Researcher: A phenylalanine sits beside a run of arginines on our target, a MarR-family regulatory protein from Pseudomonadota.

The target sequence is: MITSHHLQQASRLRGQVTALNRRLRREAQADPVQFSQLVVLGAIDRLGGDVTPSALASAERMRSSNLAALLRELEGGGLIQRHADPADGRKSRVSLTASGKRMLYGNRAKREEWLVRAMHACLTAGERELLAAAGPLLERLAQFDEAAGAASPAPSPRSSR

The starting minibinder, 82 residues long, is: SSRAKLLKANEIALRHALAGFGYREEDVPKELIQKIYDEFEKRFGGTDYNALSPKERSSLFSEMMDFIDDLFIPYLDELAAQ

Backbone model:
């Protein structure tokens, strides 16, 4: 049974994650155009670095026409490249160029460098270890897919409810 | 124009701030969207975007997204408290 305490805990966690993400955004500030570019470059990288535009649109919950315009701008700026899908030559795939990787990874490095400094300034060694251990939990939550779970209802501790 | 660029920056900030919570603009009550737009005009509407340096434009954009988060989080907290 989901209680009001469970909902309050979830709301608090969401707020804490949001606050940290907001702080990280400030360390690697981008104008609106650069930010939109970084979001798409990051999604391509997260999805394996070589994806179809349709898979990218689905993962980013973005209208195909909006994504197509961004991809044309990224290609025109030399940040991505297109190539034929080996399985279906009528489909295209996109991947990052060296310039796209430099832009993406440089932006990430600024946030990560700040985060390391903050962790050492604000946390004990034990607290840093605890936070690092929590990372896989956050990854599991981020990857949870209720549709896949419903389609393959293997017994789990939570499914008995 | 400076005004047009400012409005475009707000549109982009709104889209990405909501997307960070898993929402599109059409998923959010129109009254809340209008409140966000109205409060944007109060806080940012006098900004001369063309007069800003690249660093100032980047800071302003981050500020816009944070501002939208601050208006949207209470709505999410109300939903969670039902």

How do they meet?

Modeller: Every structure and outcome here comes from prediction, with no binding measurements behind it. The binder's Ala9, Ile12, His16, Phe61 and Met65 gather around target Pro32 and Phe35. Its Asp66, Asp69 and Asp70 face the cluster of target Arg22, Arg25 and Arg26, while a binder loop reaches target Arg61 and Arg63. Each variant mutates the parent sequence, meaning the best binder so far.

Researcher: Does the phenylalanine 61 to leucine variant retain less affinity than the parent sequence?

Modeller: Yes, it is predicted to retain far less. Phe61, in the binder's third helix, rests against target Asp31, Pro32 and Phe35. Leucine yields no reliable bound arrangement, suggesting that it cannot fill the ring's place.

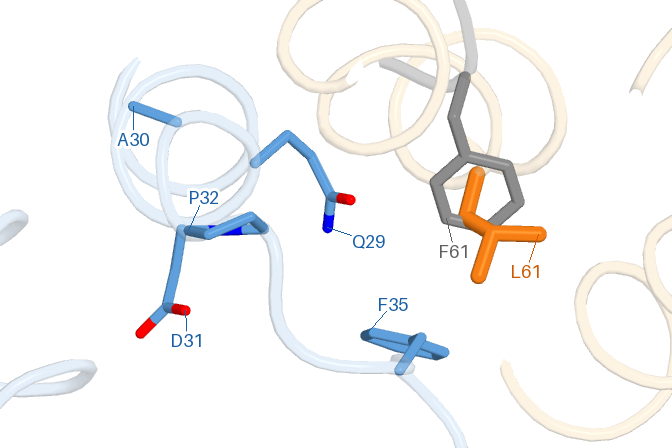
Phenylalanine 61 (gray) to leucine (orange), with target residues including Asp31, Pro32 and Phe35 in blue. Throughout, dashed lines are the polar contacts of just the one model drawn; the text follows the consensus of the predictions, so the two can differ.

Researcher: Assume we mutate isoleucine 12 to glutamine. Is binding predicted to drop?

Modeller: Yes, it is predicted to drop sharply. Ile12, in the binder's first helix, lies against target Pro32. With glutamine the docking becomes uncertain, perhaps because an amide poorly suits proline's nonpolar ring.

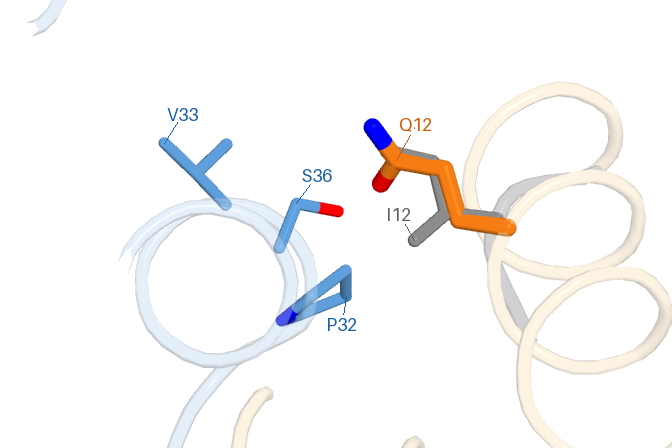
Isoleucine 12 to glutamine, with target Pro32, Val33 and Ser36.

Researcher: Describe the change in predicted affinity from serine 62 to phenylalanine.

Modeller: Predicted affinity rises greatly. On the third helix, serine only grazes target Arg25 and Gln29, whereas phenylalanine settles against target Arg25, Arg26 and Phe35. Its ring plausibly suits both flat, charged arginine groups and an aromatic neighbour. Binder His16 also gains contact with target Ser36. This becomes the parent sequence.

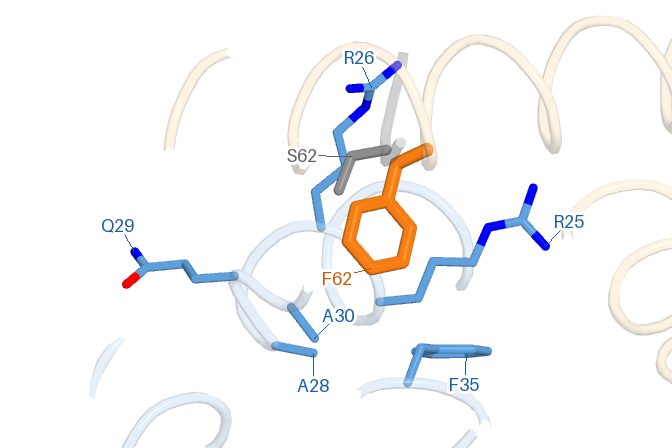
Serine 62 to phenylalanine, with target Arg25, Arg26 and Phe35.

Researcher: Say what proline 54 to histidine does to the interaction.

Modeller: It tightens the predicted interaction. Proline, on the third helix, has no lasting target contact. Histidine reaches target Asp31 and Gln34 and hydrogen-bonds to the latter, which probably explains the gain. The mutation is carried forward.

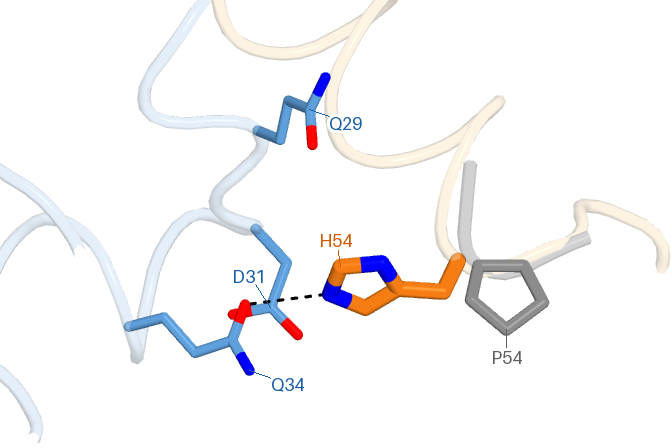
Proline 54 to histidine, with target Asp31 and Gln34.

Researcher: Does the aspartate 70 to glutamine variant retain less affinity?

Modeller: Yes, far less in the prediction. Aspartate forms a salt bridge with target Arg22, while neutral glutamine finds no steady partner. The binder shifts and loses some packing against target Arg25, Ala30 and Ser36, so the charge may help position it.

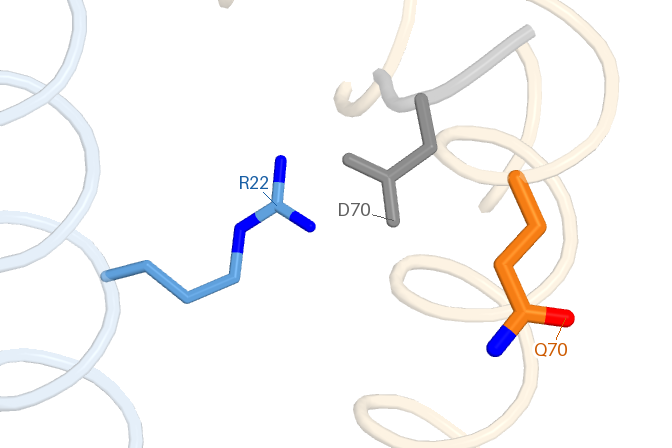
Aspartate 70 to glutamine, with target Arg22.

Researcher: Suppose we mutate phenylalanine 62 to asparagine. Is binding predicted to drop?

Modeller: Yes, it is predicted to drop. Asparagine hydrogen-bonds to target Arg25 and still touches Arg26, but misses Phe35. Binder Asp69 also loses its salt bridge to target Arg25. The new hydrogen bonding apparently cannot replace the ring.

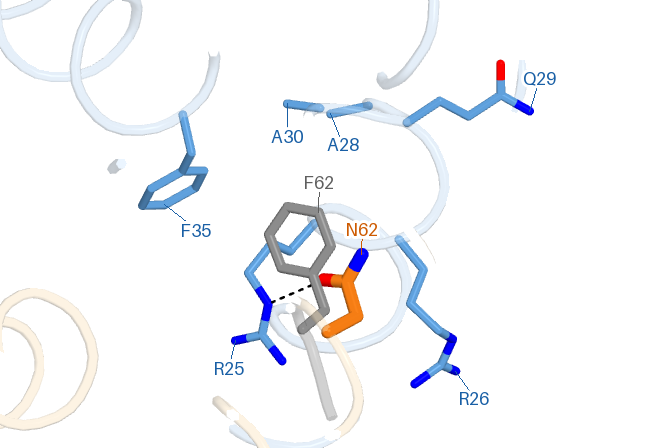
Phenylalanine 62 to asparagine, with target Arg25, Arg26 and Phe35.

Researcher: Describe the effect of aspartate 27 to glutamine together with serine 58 to methionine.

Modeller: Predicted affinity falls steeply. In the loop, position 27 trades its salt bridge with target Arg61 for a hydrogen bond. Binder Met58 touches target Gln29, Ala30 and Asp31 but lacks serine's hydrogen bond to the Ala30 backbone, and binder His54 loses target Gln34. Neither mutation can be blamed alone.

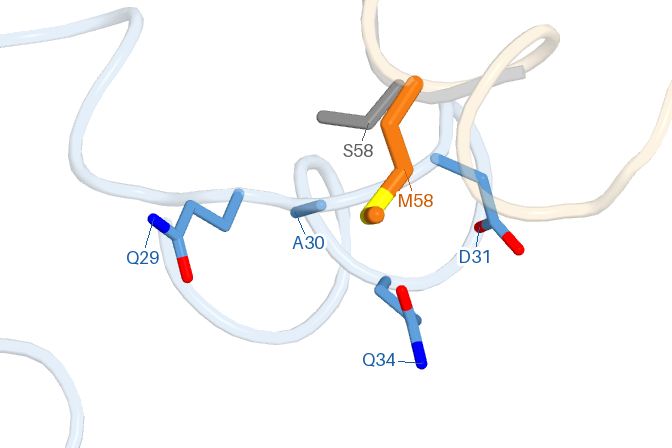
Serine 58 to methionine, with target Gln29, Ala30, Asp31 and Gln34.

Researcher: Say what isoleucine 12 to glutamate does to the interaction.

Modeller: It greatly loosens the modelled interaction, leaving no dependable placement. As with glutamine, a polar group replaces hydrocarbon beside target Pro32, which seems to need a nonpolar partner.

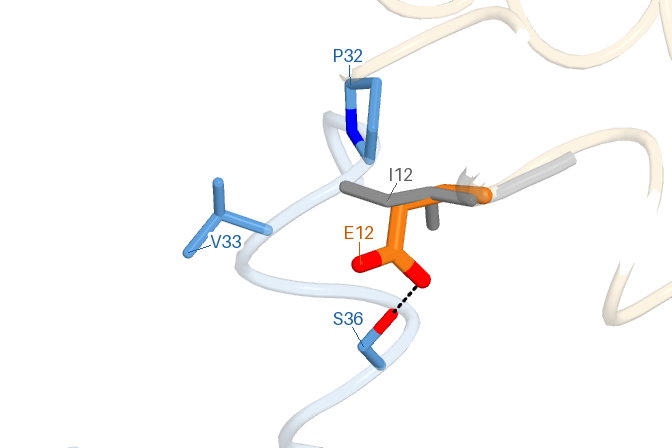
Isoleucine 12 to glutamate, with target Pro32, Val33 and Ser36.

Researcher: Does the phenylalanine 62 to leucine variant retain less affinity?

Modeller: Yes, it is expected to retain far less. Leucine keeps target Arg25 and Arg26 but loses Phe35. Despite new hydrogen bonds elsewhere, binder Asp66 also loses its salt bridge to target Arg26. Hydrophobicity alone seems insufficient, since even asparagine costs less.

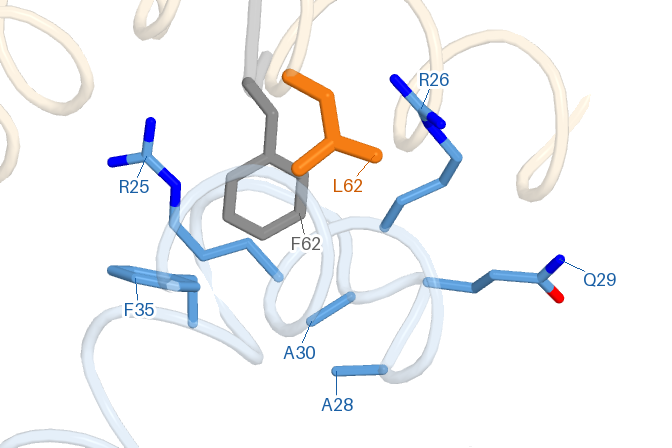
Phenylalanine 62 to leucine, with target Arg25, Arg26 and Phe35.

Researcher: Assume we mutate glycine 22 to serine in the binder. Is binding predicted to drop?

Modeller: No, it is predicted to stay about level. Either loop residue makes a backbone hydrogen bond with target Arg61, which presumably needs no particular side chain.

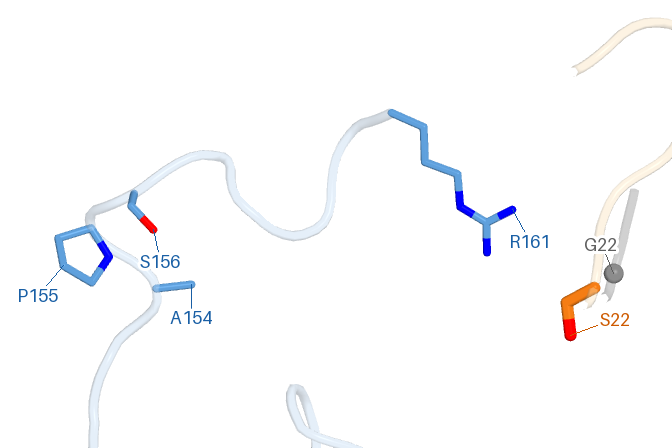
Glycine 22 to serine, with target Ala154, Pro155, Ser156 and Arg161.

Researcher: Describe the change from histidine 16 to tyrosine.

Modeller: Predicted affinity holds roughly steady. From the first helix, both rings contact target Phe35, Ser36 and Val39. Tyrosine lacks histidine's hydrogen bond to that serine, so packing may matter more here.

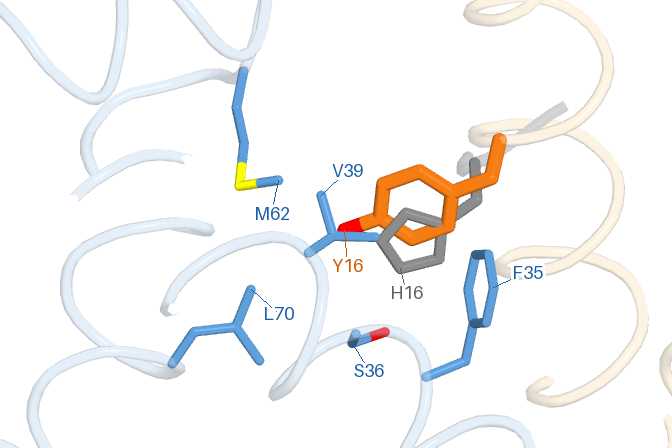
Histidine 16 to tyrosine, with target Phe35, Ser36 and Val39.

Researcher: Say what phenylalanine 61 to isoleucine does alongside isoleucine 73 to glutamate.

Modeller: The pair loosens the predicted interaction severely, and no convincing complex emerges. In the parent sequence, Phe61 sits against target Pro32 and Phe35, while Ile73 merely brushes target Arg14 and Arg22. Losing the ring is a plausible cause, given the leucine result at 61, but this variant cannot separate the mutations.

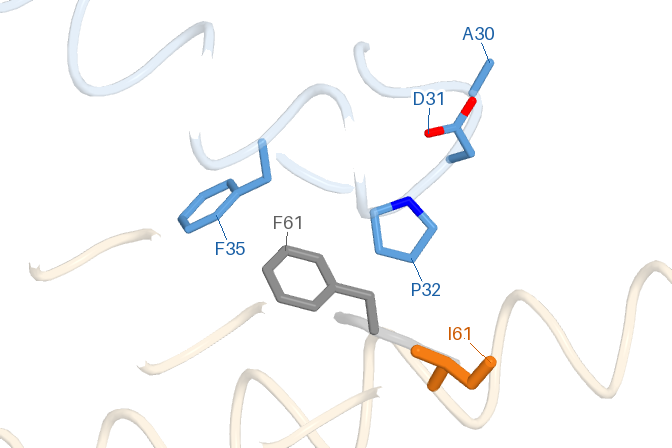
Phenylalanine 61 to isoleucine, with target Pro32 and Phe35.

Researcher: Does the tyrosine 49 to isoleucine variant retain less affinity?

Modeller: Yes, its computed affinity is much lower. This loop tyrosine only skims target Pro32, and isoleucine makes no persistent contact. The contacts do not explain so large a loss.

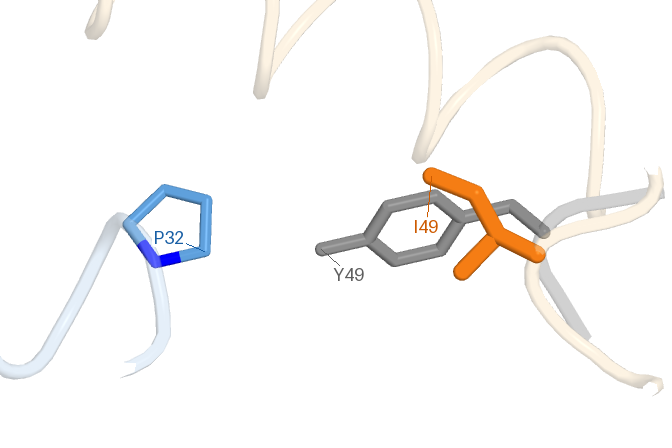
Tyrosine 49 to isoleucine, with target Pro32.

Researcher: Suppose we mutate glycine 20 to leucine. Is binding predicted to drop?

Modeller: Yes, a drop is predicted. This first-helix glycine has no regular target partner, and leucine just grazes target Thr18, Asn21 and Arg25. The bulk may fit poorly, though such faint contacts leave the cause unclear.

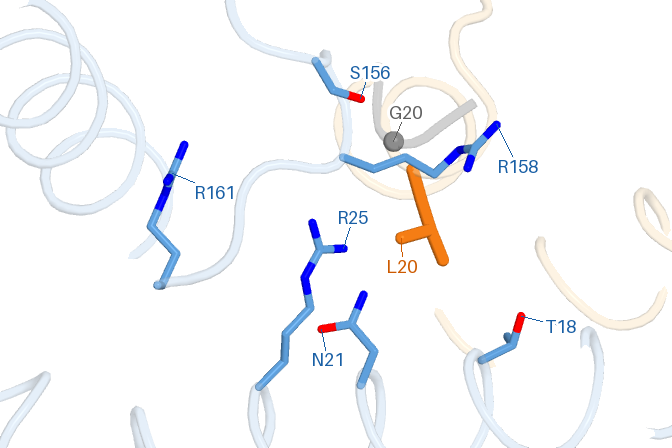
Glycine 20 to leucine, with target Thr18, Asn21 and Arg25.

Researcher: Describe the change from glycine 22 to aspartate.

Modeller: Predicted affinity is essentially unchanged. Packing and a salt bridge with target Arg61 replace the backbone hydrogen bond. The cost of stripping water from the charges may offset their attraction.

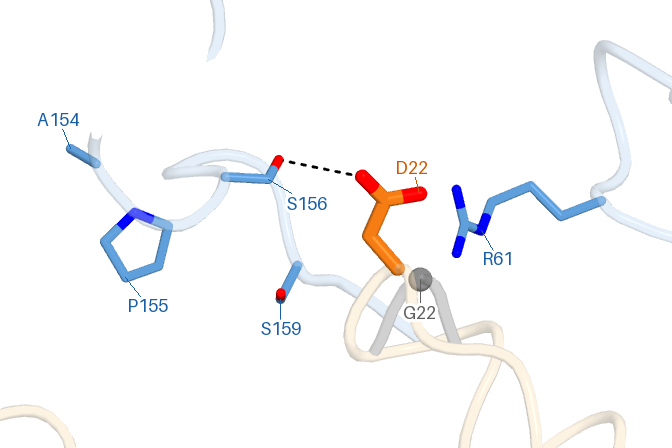
Glycine 22 to aspartate, with target Arg61, Pro155 and Ser156.

Researcher: Say what phenylalanine 62 to aspartate does to the interaction.

Modeller: It loosens the modelled interaction drastically. Without the ring against target Arg25, Arg26 and Phe35, the binder has no trustworthy placement. Even beside arginines, negative charge appears no substitute for aromatic packing.

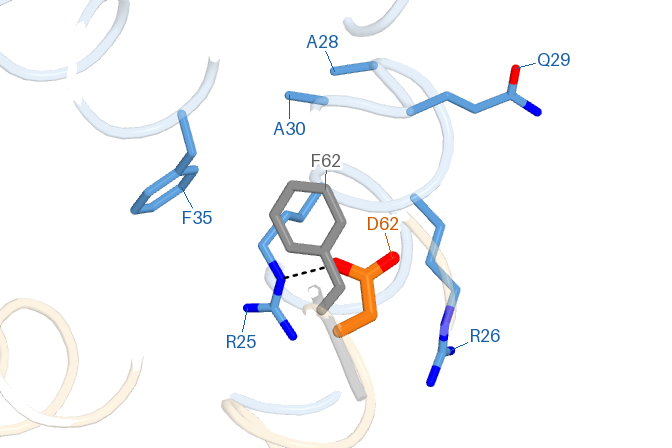
Phenylalanine 62 to aspartate, with target Arg25, Arg26 and Phe35.

Researcher: Does the variant combining arginine 15 to histidine and aspartate 69 to glutamate retain less affinity?

Modeller: No, it is predicted to hold more. On the first helix, position 15 exchanges a hydrogen bond to target Ser36 for packing against target Met62. The longer Glu69 preserves the salt bridges to target Arg22 and Arg25, and binder Asp66 gains a backbone hydrogen bond with target Arg22. Either mutation could be responsible, and both enter the parent sequence.

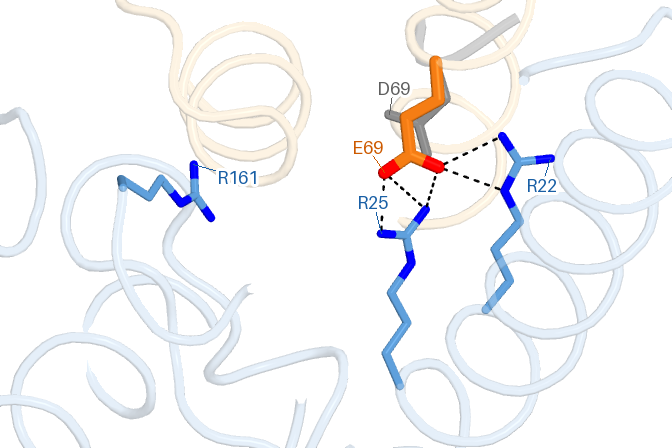
Aspartate 69 to glutamate, with target Arg22, Arg25 and Arg161.

Researcher: Assume we mutate aspartate 66 to tyrosine. Is binding predicted to drop?

Modeller: Yes, it is predicted to drop. Aspartate forms salt bridges with target Arg22, Arg25 and Arg26, whereas tyrosine only touches Arg22 and hydrogen-bonds to its backbone. Binder Met65 also loses target Arg25. The missing charge probably outweighs a salt bridge gained between binder Glu26 and target Arg63.

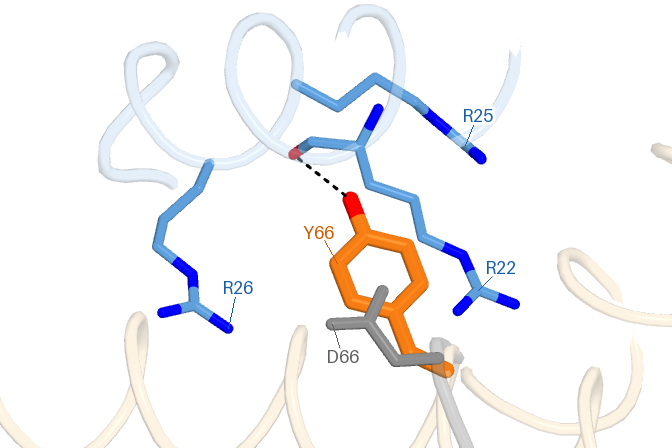
Aspartate 66 to tyrosine, with target Arg22, Arg25 and Arg26.

Researcher: Which design fares best overall?

Modeller: The one combining serine 62 to phenylalanine, proline 54 to histidine, arginine 15 to histidine and aspartate 69 to glutamate. It is predicted to bind far better than the start, with a confidently modelled interface.

Its sequence is: SSRAKLLKANEIALHHALAGFGYREEDVPKELIQKIYDEFEKRFGGTDYNALSHKERSSLFFEMMDFIEDLFIPYLDELAAQ

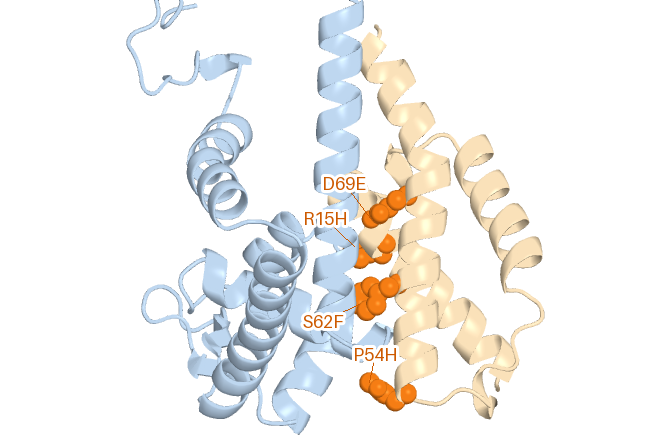
The final complex, with the target pale blue, the binder pale orange and side chains that differ from the start as orange spheres.

Researcher: What does this target want from a binder?

Modeller: The predictions favor nonpolar packing around target Pro32 and Phe35, supplied by binder Ile12, Phe61 and Phe62, with histidine or tyrosine at 16. They also favor acidic residues at binder positions 66, 69 and 70, facing the target's Arg22, Arg25 and Arg26 cluster, and histidine at 54 reaching target Gln34. Binder Tyr49 is worth keeping, though its role is unclear, while His15 and Glu69 are supported only as a pair. Binder position 22 tolerates serine or aspartate.

They disfavor polar residues at binder position 12, losing the ring at 61 or 62, neutral replacements at 66 or 70, leucine at 20, and glutamine at 27 combined with methionine at 58.